# Designing a minibinder for a DUF2889 domain-containing protein

The target is a DUF2889 domain-containing protein from a Syntrophomonadaceae bacterium.

Target sequence: MYEKYEKYTVHQIEPHIFEVSGEWKDDIHDLKTRILINIYTFKITAAEASGGGVPFEICHQGIGRIGDIIGANIGPGFSRIVRSKIMGPEGCTHLGELILGTVKAFIQAASRSMPDKKHEALYAARWDEWMSNYSDQCVYFSQADVSRAEIENAIIKGRQRS

Starting binder sequence: GSELVKLVRKFIKEADSLDEEEAEIAFYNLMRELRQMAKESDPKDVLKALKILMKYSIKNGEFWSIDVLQFYDDLKDDSDDDFDDLDDLDD

Here is the predicted structure of the unmutated complex.
């Protein structure tokens, strides 16, 4: 039996800085990342990685290379930067995948913000854009009668369970 | 250039005369239009337009720059294209 656990935590620590943590845990890996991202410049300002569990001693060399992504832009070309600096023959593919997942989680979390409902026109425009993004990507949002209220209630319910 | 790029450049030019809320509404309306046009467009043309919009949003410190990045990142994964345009981001 193979089980893999991934956990990502996104936390705004300054108006311009997000702290994003990632964990990949399976039977032979226990990898963690902590990345600081400036939302106004899209640059990584700090990066740390640790391997509480790695299958081979040489994997620690890859973990030590996490600093090579500091100053990198998380926008276009970021995946290539991670593949070349972190994942290559002298790096750690699993750390590289975790870094990509960590940044993806940041994008997902940061793009979930909604304006205050008291700004009705702005809220509606943001909602309509959000719906247009998902309308062809899942069975629920592809339905003709998708209810904004139903979706908002489901989100409230989900946050209460966490 | 393309119709997509013209649309983005028009928004950028007009945004300077809008207050913050009006500009944000116009941005989300632009994003909806770009998502619709992307269904009928060469991914390279869409990515070019998104990079222009992203550079503008970053330069102006707009929180919605992350929404542009989300769209870019999703489209890039679908296209299997091309990091040839990295030079445009170093400006």
């Amino acid at each position: 039996m193979y089980e893999k656990y991934e956990k990502y935590t996104v936390h705004q620590i300054e108006p311009h800085i997000f702290e994003v943590s990632g964990e990949w845990k399976d039977d032979i890996h226990d990898l963690k990342t902590r990345i600081l991202i400036n939302i106004y410049t899209f640059k990584i300002t700090a990066a740390e990685a640790s391997g509480g569990g790695v299958p081979f001693e040489i994997c620690h060399q890859g973990i030590g290379r996490i600093g090579d992504i500091i100053g990198a832009n998380i926008g276009p070309g970021f995946s290539r930067i991670v593949r070349s600096k972190i994942m290559g023959p002298e790096g750690c593919t699993h750390l590289g995948e975790l870094i990509l997942g960590t940044v993806k989680a940041f994008i997902q979390a940061a793009s979930r913000s909604m304006p205050d409902k008291k700004h009705e026109a702005l809220y509606a425009a943001r909602w309509d854009e959000w719906m247009s993004n998902y309308s062809d990507q899942c069975v629920y949002f592809s339905q003709a009668d998708v209810s904004r209220a139903e979706i908002e209630n489901a989100i409230i319910k989900g946050r209460q369970r966490s | 250039g393309s119709e997509l790029v013209k649309l983005v450049r028009k928004f950028i030019k007009e945004a300077d005369s809008l207050d913050e809320e009006e500009a944000e509404i116009a941005f989300y309306n632009l994003m909806r239009e770009l998502r619709q046009m992307a269904k009928e467009s060469d991914p390279k043309d869409v990515l070019k337009a998104l990079k222009i919009l992203m550079k503008y949003s970053i330069k102006n410190g707009e929180f919605w720059s992350i929404d542009v990045l989300q769209f870019y990142d999703d489209l890039k994964d679908d296209s299997d294209d091309d990091f040839d345009d990295l030079d445009d981001l170093d400006d």

All structures and outcomes described here are computed predictions, plausible but unverified by measurement.

## Helix 4 and the target's nonpolar patch

For binding the target, Ser65→Ala + Asp67→His + Asp81→Phe + Asp90→Phe is predicted to make the binder superior to the starting design. This mutant becomes the incumbent, the best design so far and the basis for further changes. In binder helix 4, Ala65 keeps serine's contact with target Phe42, while His67 trades a salt bridge to target Arg126 for packing against that residue and Ser111. Neither new phenylalanine holds a steady contact, so helix 4 may explain the gain, although no change is isolated.

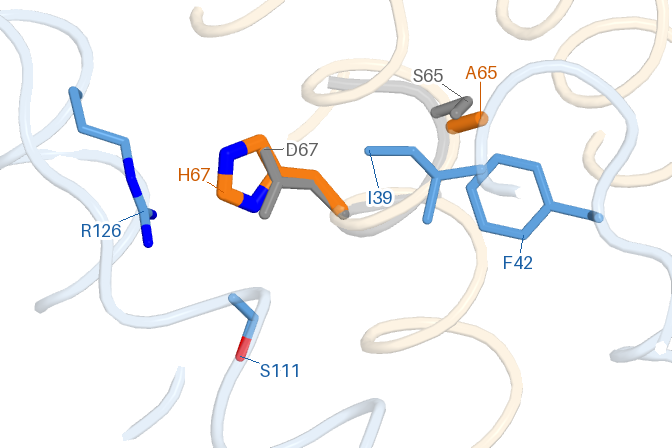
Asp67→His and Ser65→Ala near target Phe42, Ser111 and Arg126, with old side chains gray, new ones orange and target residues blue. Throughout, dashed lines are the polar contacts of just the one model drawn; the discussion ignores those that don't recur across predictions.

Should the binder carry Ile25→Val + Ile58→Phe + Ile66→Trp + Asp73→Glu, its affinity is expected to fall, so the incumbent stays. Trp66 reaches more of the target's nonpolar patch, including Ile37, Ile74 and Phe106. However, the smaller Val25 loses target Ala125, and Glu73, despite keeping the charge, loses the salt bridge to target Lys104. An acid's length may matter as much as its charge.

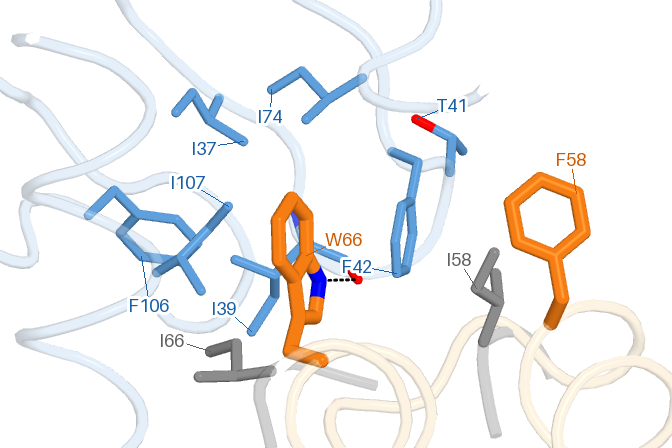
Ile66→Trp and Ile58→Phe with target Ile39, Phe42, Ile74 and Phe106.

With Leu47→Gln + Leu69→Glu + Asp78→His, the complex is predicted to form far less readily, and the mutant is dropped. No reliable pose emerges, so its contacts are unknown. Binder Leu47 and Asp78 only graze the target in the incumbent, whereas Leu69 rests on target Phe42 and Ile74. Burying a charge there is the likeliest cost.

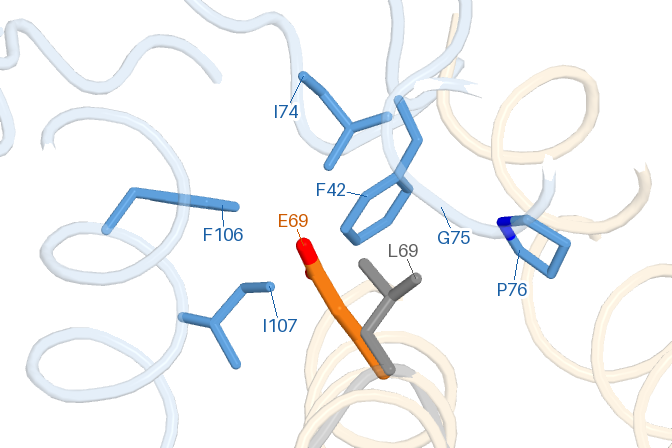
Leu69→Glu laid onto the incumbent's pose, among target Phe42, Ile74, Phe106 and Ile107.

## The edge of the patch and helix 2

What happens to predicted binding with Phe63→Arg + Asp91→Asn is that it goes up, and both changes are kept. In helix 4, Phe63 lies against target Ser113, but Arg63 lies against target Tyr40, whose aromatic ring is a suitable partner for arginine. Binder Ile58, Ile66 and Gln70 also gain contacts with the nonpolar patch. The terminal residue 91 has no lasting contact in either form.

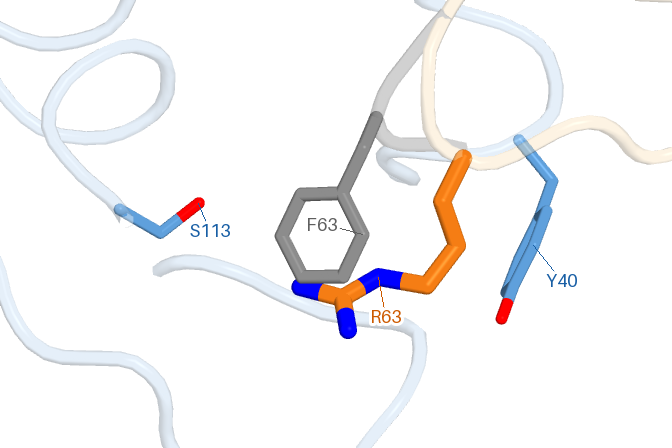
Phe63→Arg beside target Tyr40 and Ser113.

Incorporating Arg32→Ile + Lys51→Ala is expected to boost affinity, and this mutant takes over. In helix 2, Arg32 touches target Asp128 and Glu129 without forming a salt bridge, so its charge may be dispensable. Ile32 keeps both contacts and adds target Ser132. Binder position 51 makes no steady contact before or after, while binder Asp87 gains a hydrogen bond to the backbone of target Gly77.

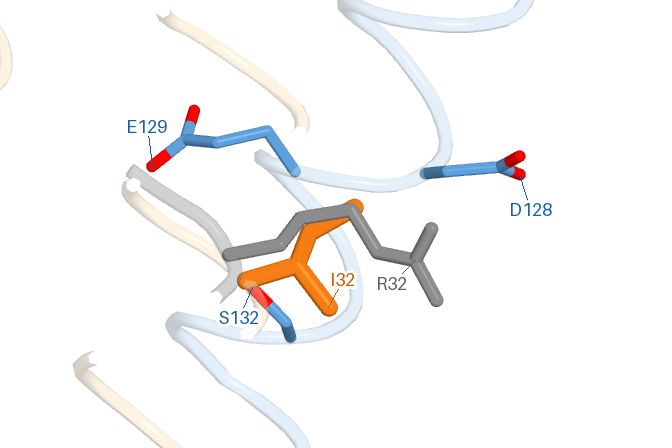
Arg32→Ile beside target Asp128, Glu129 and Ser132.

Lys39→Pro + Gly61→Phe versus the incumbent gives a large predicted binding advantage to the incumbent. Proline removes the salt bridge from binder Lys39 to target Asp136 and may also disturb helix 2. Phe61 finds no stable partner, and its loop may need glycine's backbone freedom.

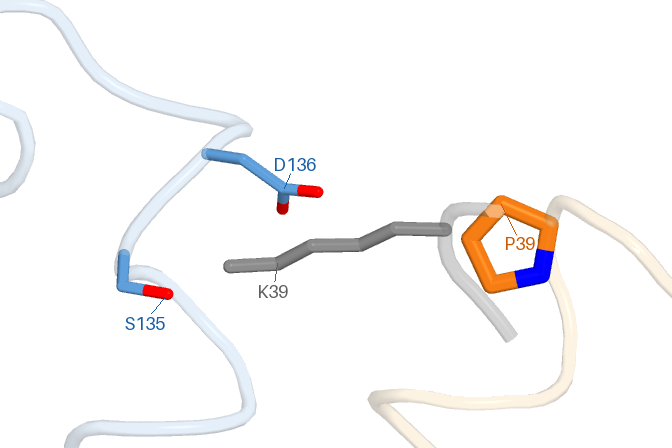
Lys39→Pro near target Ser135 and Asp136.

## The faces of helices 2 and 4

In terms of predicted binding, Glu24→Lys + Ile66→Trp makes the binder far inferior to the incumbent. Lys24 still touches target Leu122. Trp66 again spreads over the nonpolar patch and hydrogen-bonds to the backbone of target Ile39, but binder Gln70 and Asp73 both lose target Ile107. The bulky ring may displace its neighbors, though the charge reversal at binder position 24 could also contribute.

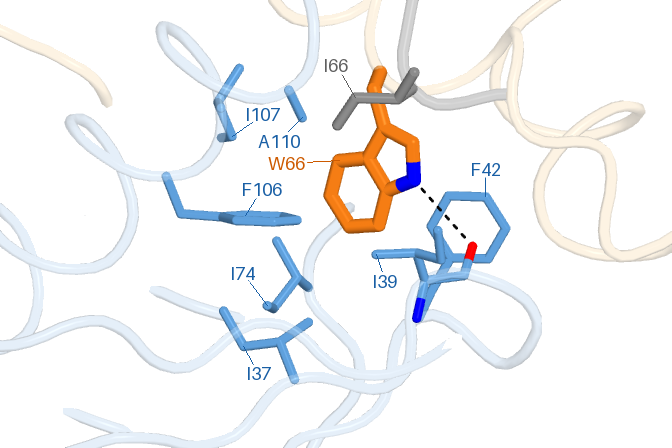
Ile66→Trp among target Ile39, Phe42, Phe106 and Ile107.

Should the binder carry Ile66→Leu + His67→Asn + Asp87→Leu, its computed affinity falls sharply, and the changes are discarded. Leu66 loses target Ser111, and Asn67 only brushes target Ser111 and Arg126, where histidine sits closely. In helix 5, Leu87 still touches target Arg80 but cannot reproduce aspartate's salt bridge to it or the hydrogen bond to target Gly77. Each loss could contribute.

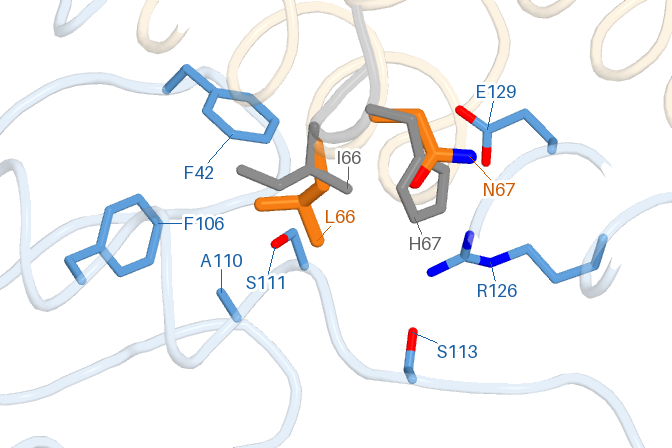
Ile66→Leu and His67→Asn with target Phe42, Phe106, Ser111 and Arg126.

With Tyr28→Arg + Asp73→Asn, the modelled complex forms far less readily, so the incumbent stands. Arg28 gains a salt bridge to target Glu129, but loses tyrosine's contact with target Leu122 and brings positive charge close to target Arg126. Binder Arg35 loses its own bridge to that glutamate, suggesting that the two binder arginines compete. Neutral Asn73 also gives up the bridge to target Lys104.

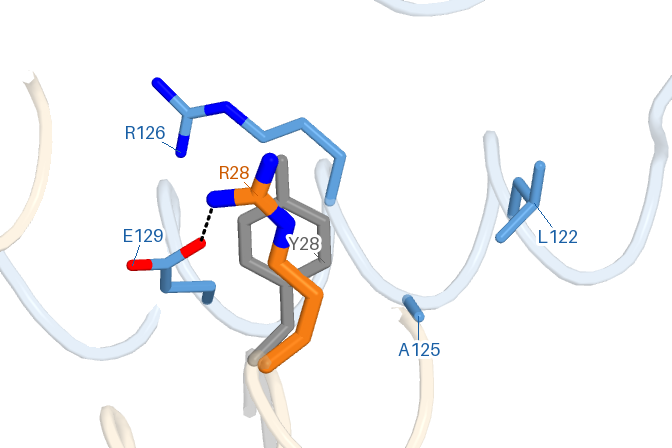
Tyr28→Arg against target Leu122, Ala125, Arg126 and Glu129.

What Met31→His + His67→Glu + Phe90→Tyr does to predicted binding is send it far down, and the mutant is set aside. Glu67 forms a salt bridge with target Arg126 but sits near the like-charged target Glu129. His31 hydrogen-bonds to that glutamate, which again loses its bridge to binder Arg35. Added charge seems hard to place in this mixed cluster. Meanwhile, binder Phe90 has come to rest on target Asn73 and Pro76, and Tyr90 merely skims the proline.

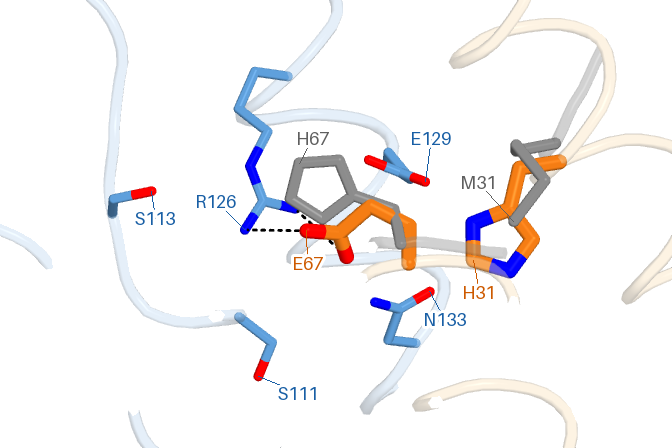
His67→Glu and Met31→His near target Ser111, Arg126 and Glu129.

## Around the target's Gly77 loop and Phe42

Incorporating Phe83→Asp + Asp87→Tyr is predicted to raise affinity, and both changes are carried forward. Tyr87 surrenders aspartate's salt bridge to target Arg80 and its hydrogen bond to the backbone of target Gly77, instead lying across both residues and Ile81. Asp83, replacing a loop phenylalanine with no steady contact, now supplies the bond to target Gly77. The changes appear complementary: one preserves a polar link while the other adds aromatic packing.

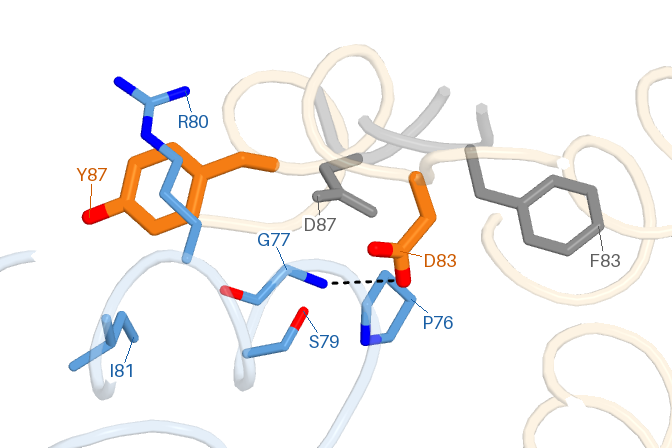
Asp87→Tyr and Phe83→Asp with target Gly77, Arg80 and Ile81.

Leu69→Arg + Tyr87→Arg versus the incumbent leaves the incumbent far ahead in computed binding. Arg69 hydrogen-bonds to the backbone of target Ile74, but places a charged side chain against nonpolar target Phe42 and Ile107. Arg87 loses tyrosine's packing and approaches the positive target Arg80. Both sites seem poorly suited to arginine, and binder Asp73 also loses its bridge to target Lys104.

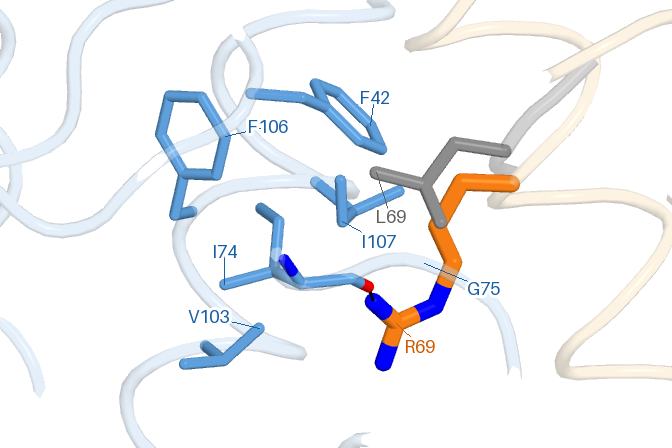
Leu69→Arg among target Phe42, Ile74, Phe106 and Ile107.

As a partner for the target, a binder with Ile58→Pro + Asp77→Asn is predicted to be far inferior to the incumbent. Pro58 retains isoleucine's contacts with target Thr41 and Phe42, but lacks a backbone amide hydrogen and may distort helix 3. Asn77 loses aspartate's salt bridge to target Lys104, another hint that acids opposite this lysine matter.

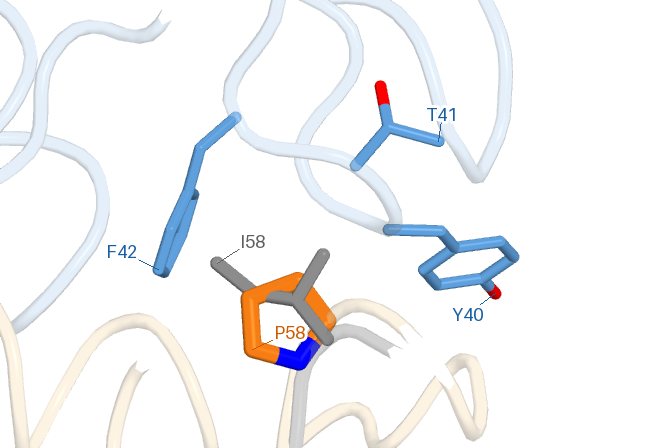
Ile58→Pro beside target Tyr40, Thr41 and Phe42.

## In and around helix 4

Should the binder carry Met37→Leu + Glu62→Lys + Val68→Ala, its affinity is expected to rise, making this mutant the incumbent. None of these positions touches the target steadily before or after, so direct contacts do not explain the gain. Helix 4 may settle differently: binder Arg63 gains a hydrogen bond to target Ser113, and binder Ile66 exchanges target Phe42 for Ile39.

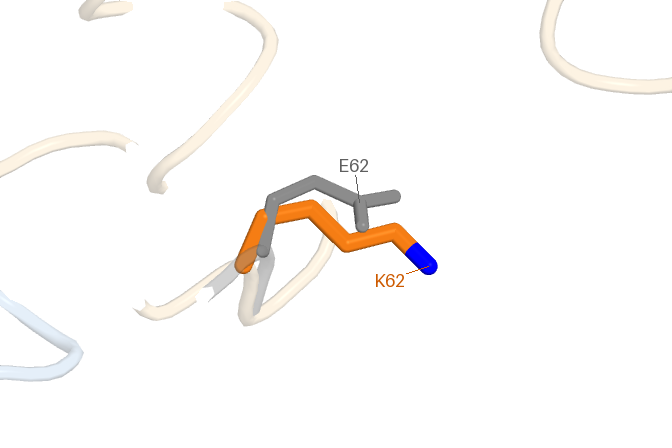
Glu62→Lys, with no target residue close enough to be drawn.

With Leu69→Met + Tyr72→Ile, the complex is predicted to form less readily, and the incumbent is retained. Met69 meets the same target residues as leucine, whereas Ile72 scarcely reaches target Pro76, on which tyrosine rests. Losing that ring-to-proline packing is a plausible cause, though methionine's different shape may also count.

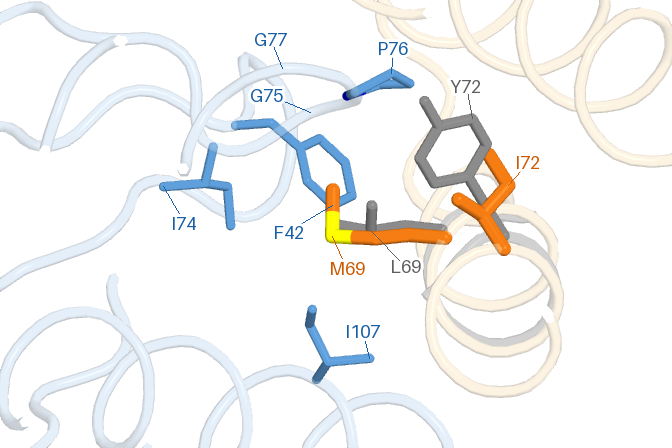
Leu69→Met and Tyr72→Ile with target Phe42, Ile74, Pro76 and Ile107.

## The whole interface

The best design carries Arg32→Ile + Met37→Leu + Lys51→Ala + Glu62→Lys + Phe63→Arg + Ser65→Ala + Asp67→His + Val68→Ala + Asp81→Phe + Phe83→Asp + Asp87→Tyr + Asp90→Phe + Asp91→Asn. It is predicted to bind far better than the starting design, with a confidently modelled interface.

Final binder sequence: GSELVKLVRKFIKEADSLDEEEAEIAFYNLMIELRQLAKESDPKDVLKALAILMKYSIKNGKRWAIHALQFYDDLKDDSDFDDDDLYDLFN

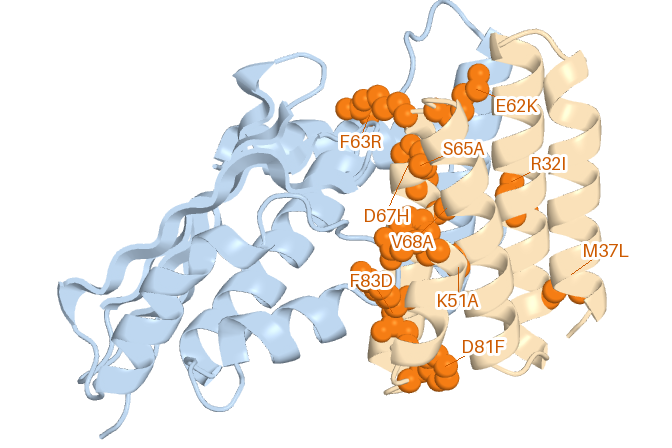
The final complex, with the target pale blue, the binder pale orange and side chains that differ from the start as orange spheres.

The predictions favor medium-sized aliphatic side chains, binder Ile66 and Leu69, on the target patch formed by Ile39, Phe42, Ile74, Phe106 and Ile107, with binder Ile58, Arg63 and Ala65 alongside. They favor rings on the surrounding surfaces: binder Tyr28 along the target helix bearing Leu122, His67 against target Ser111 and Arg126, Tyr72 and Phe90 on target Pro76, and Tyr87 across target Arg80 and Ile81.

The favored polar links join binder Asp73 and Asp77 to target Lys104, binder Arg35 to target Glu129, binder Lys39 to target Asp136, binder Asp84 to target Arg83, and binder Asp83 to the backbone of target Gly77.

The predictions disfavor charge at binder position 69, tryptophan at 66, proline in the contacting helices, and like charges beside target Arg80, Arg126 or Glu129. Because every mutant combines changes, these preferences are inferences. Together they suggest that a new contact should be weighed against the contacts it displaces.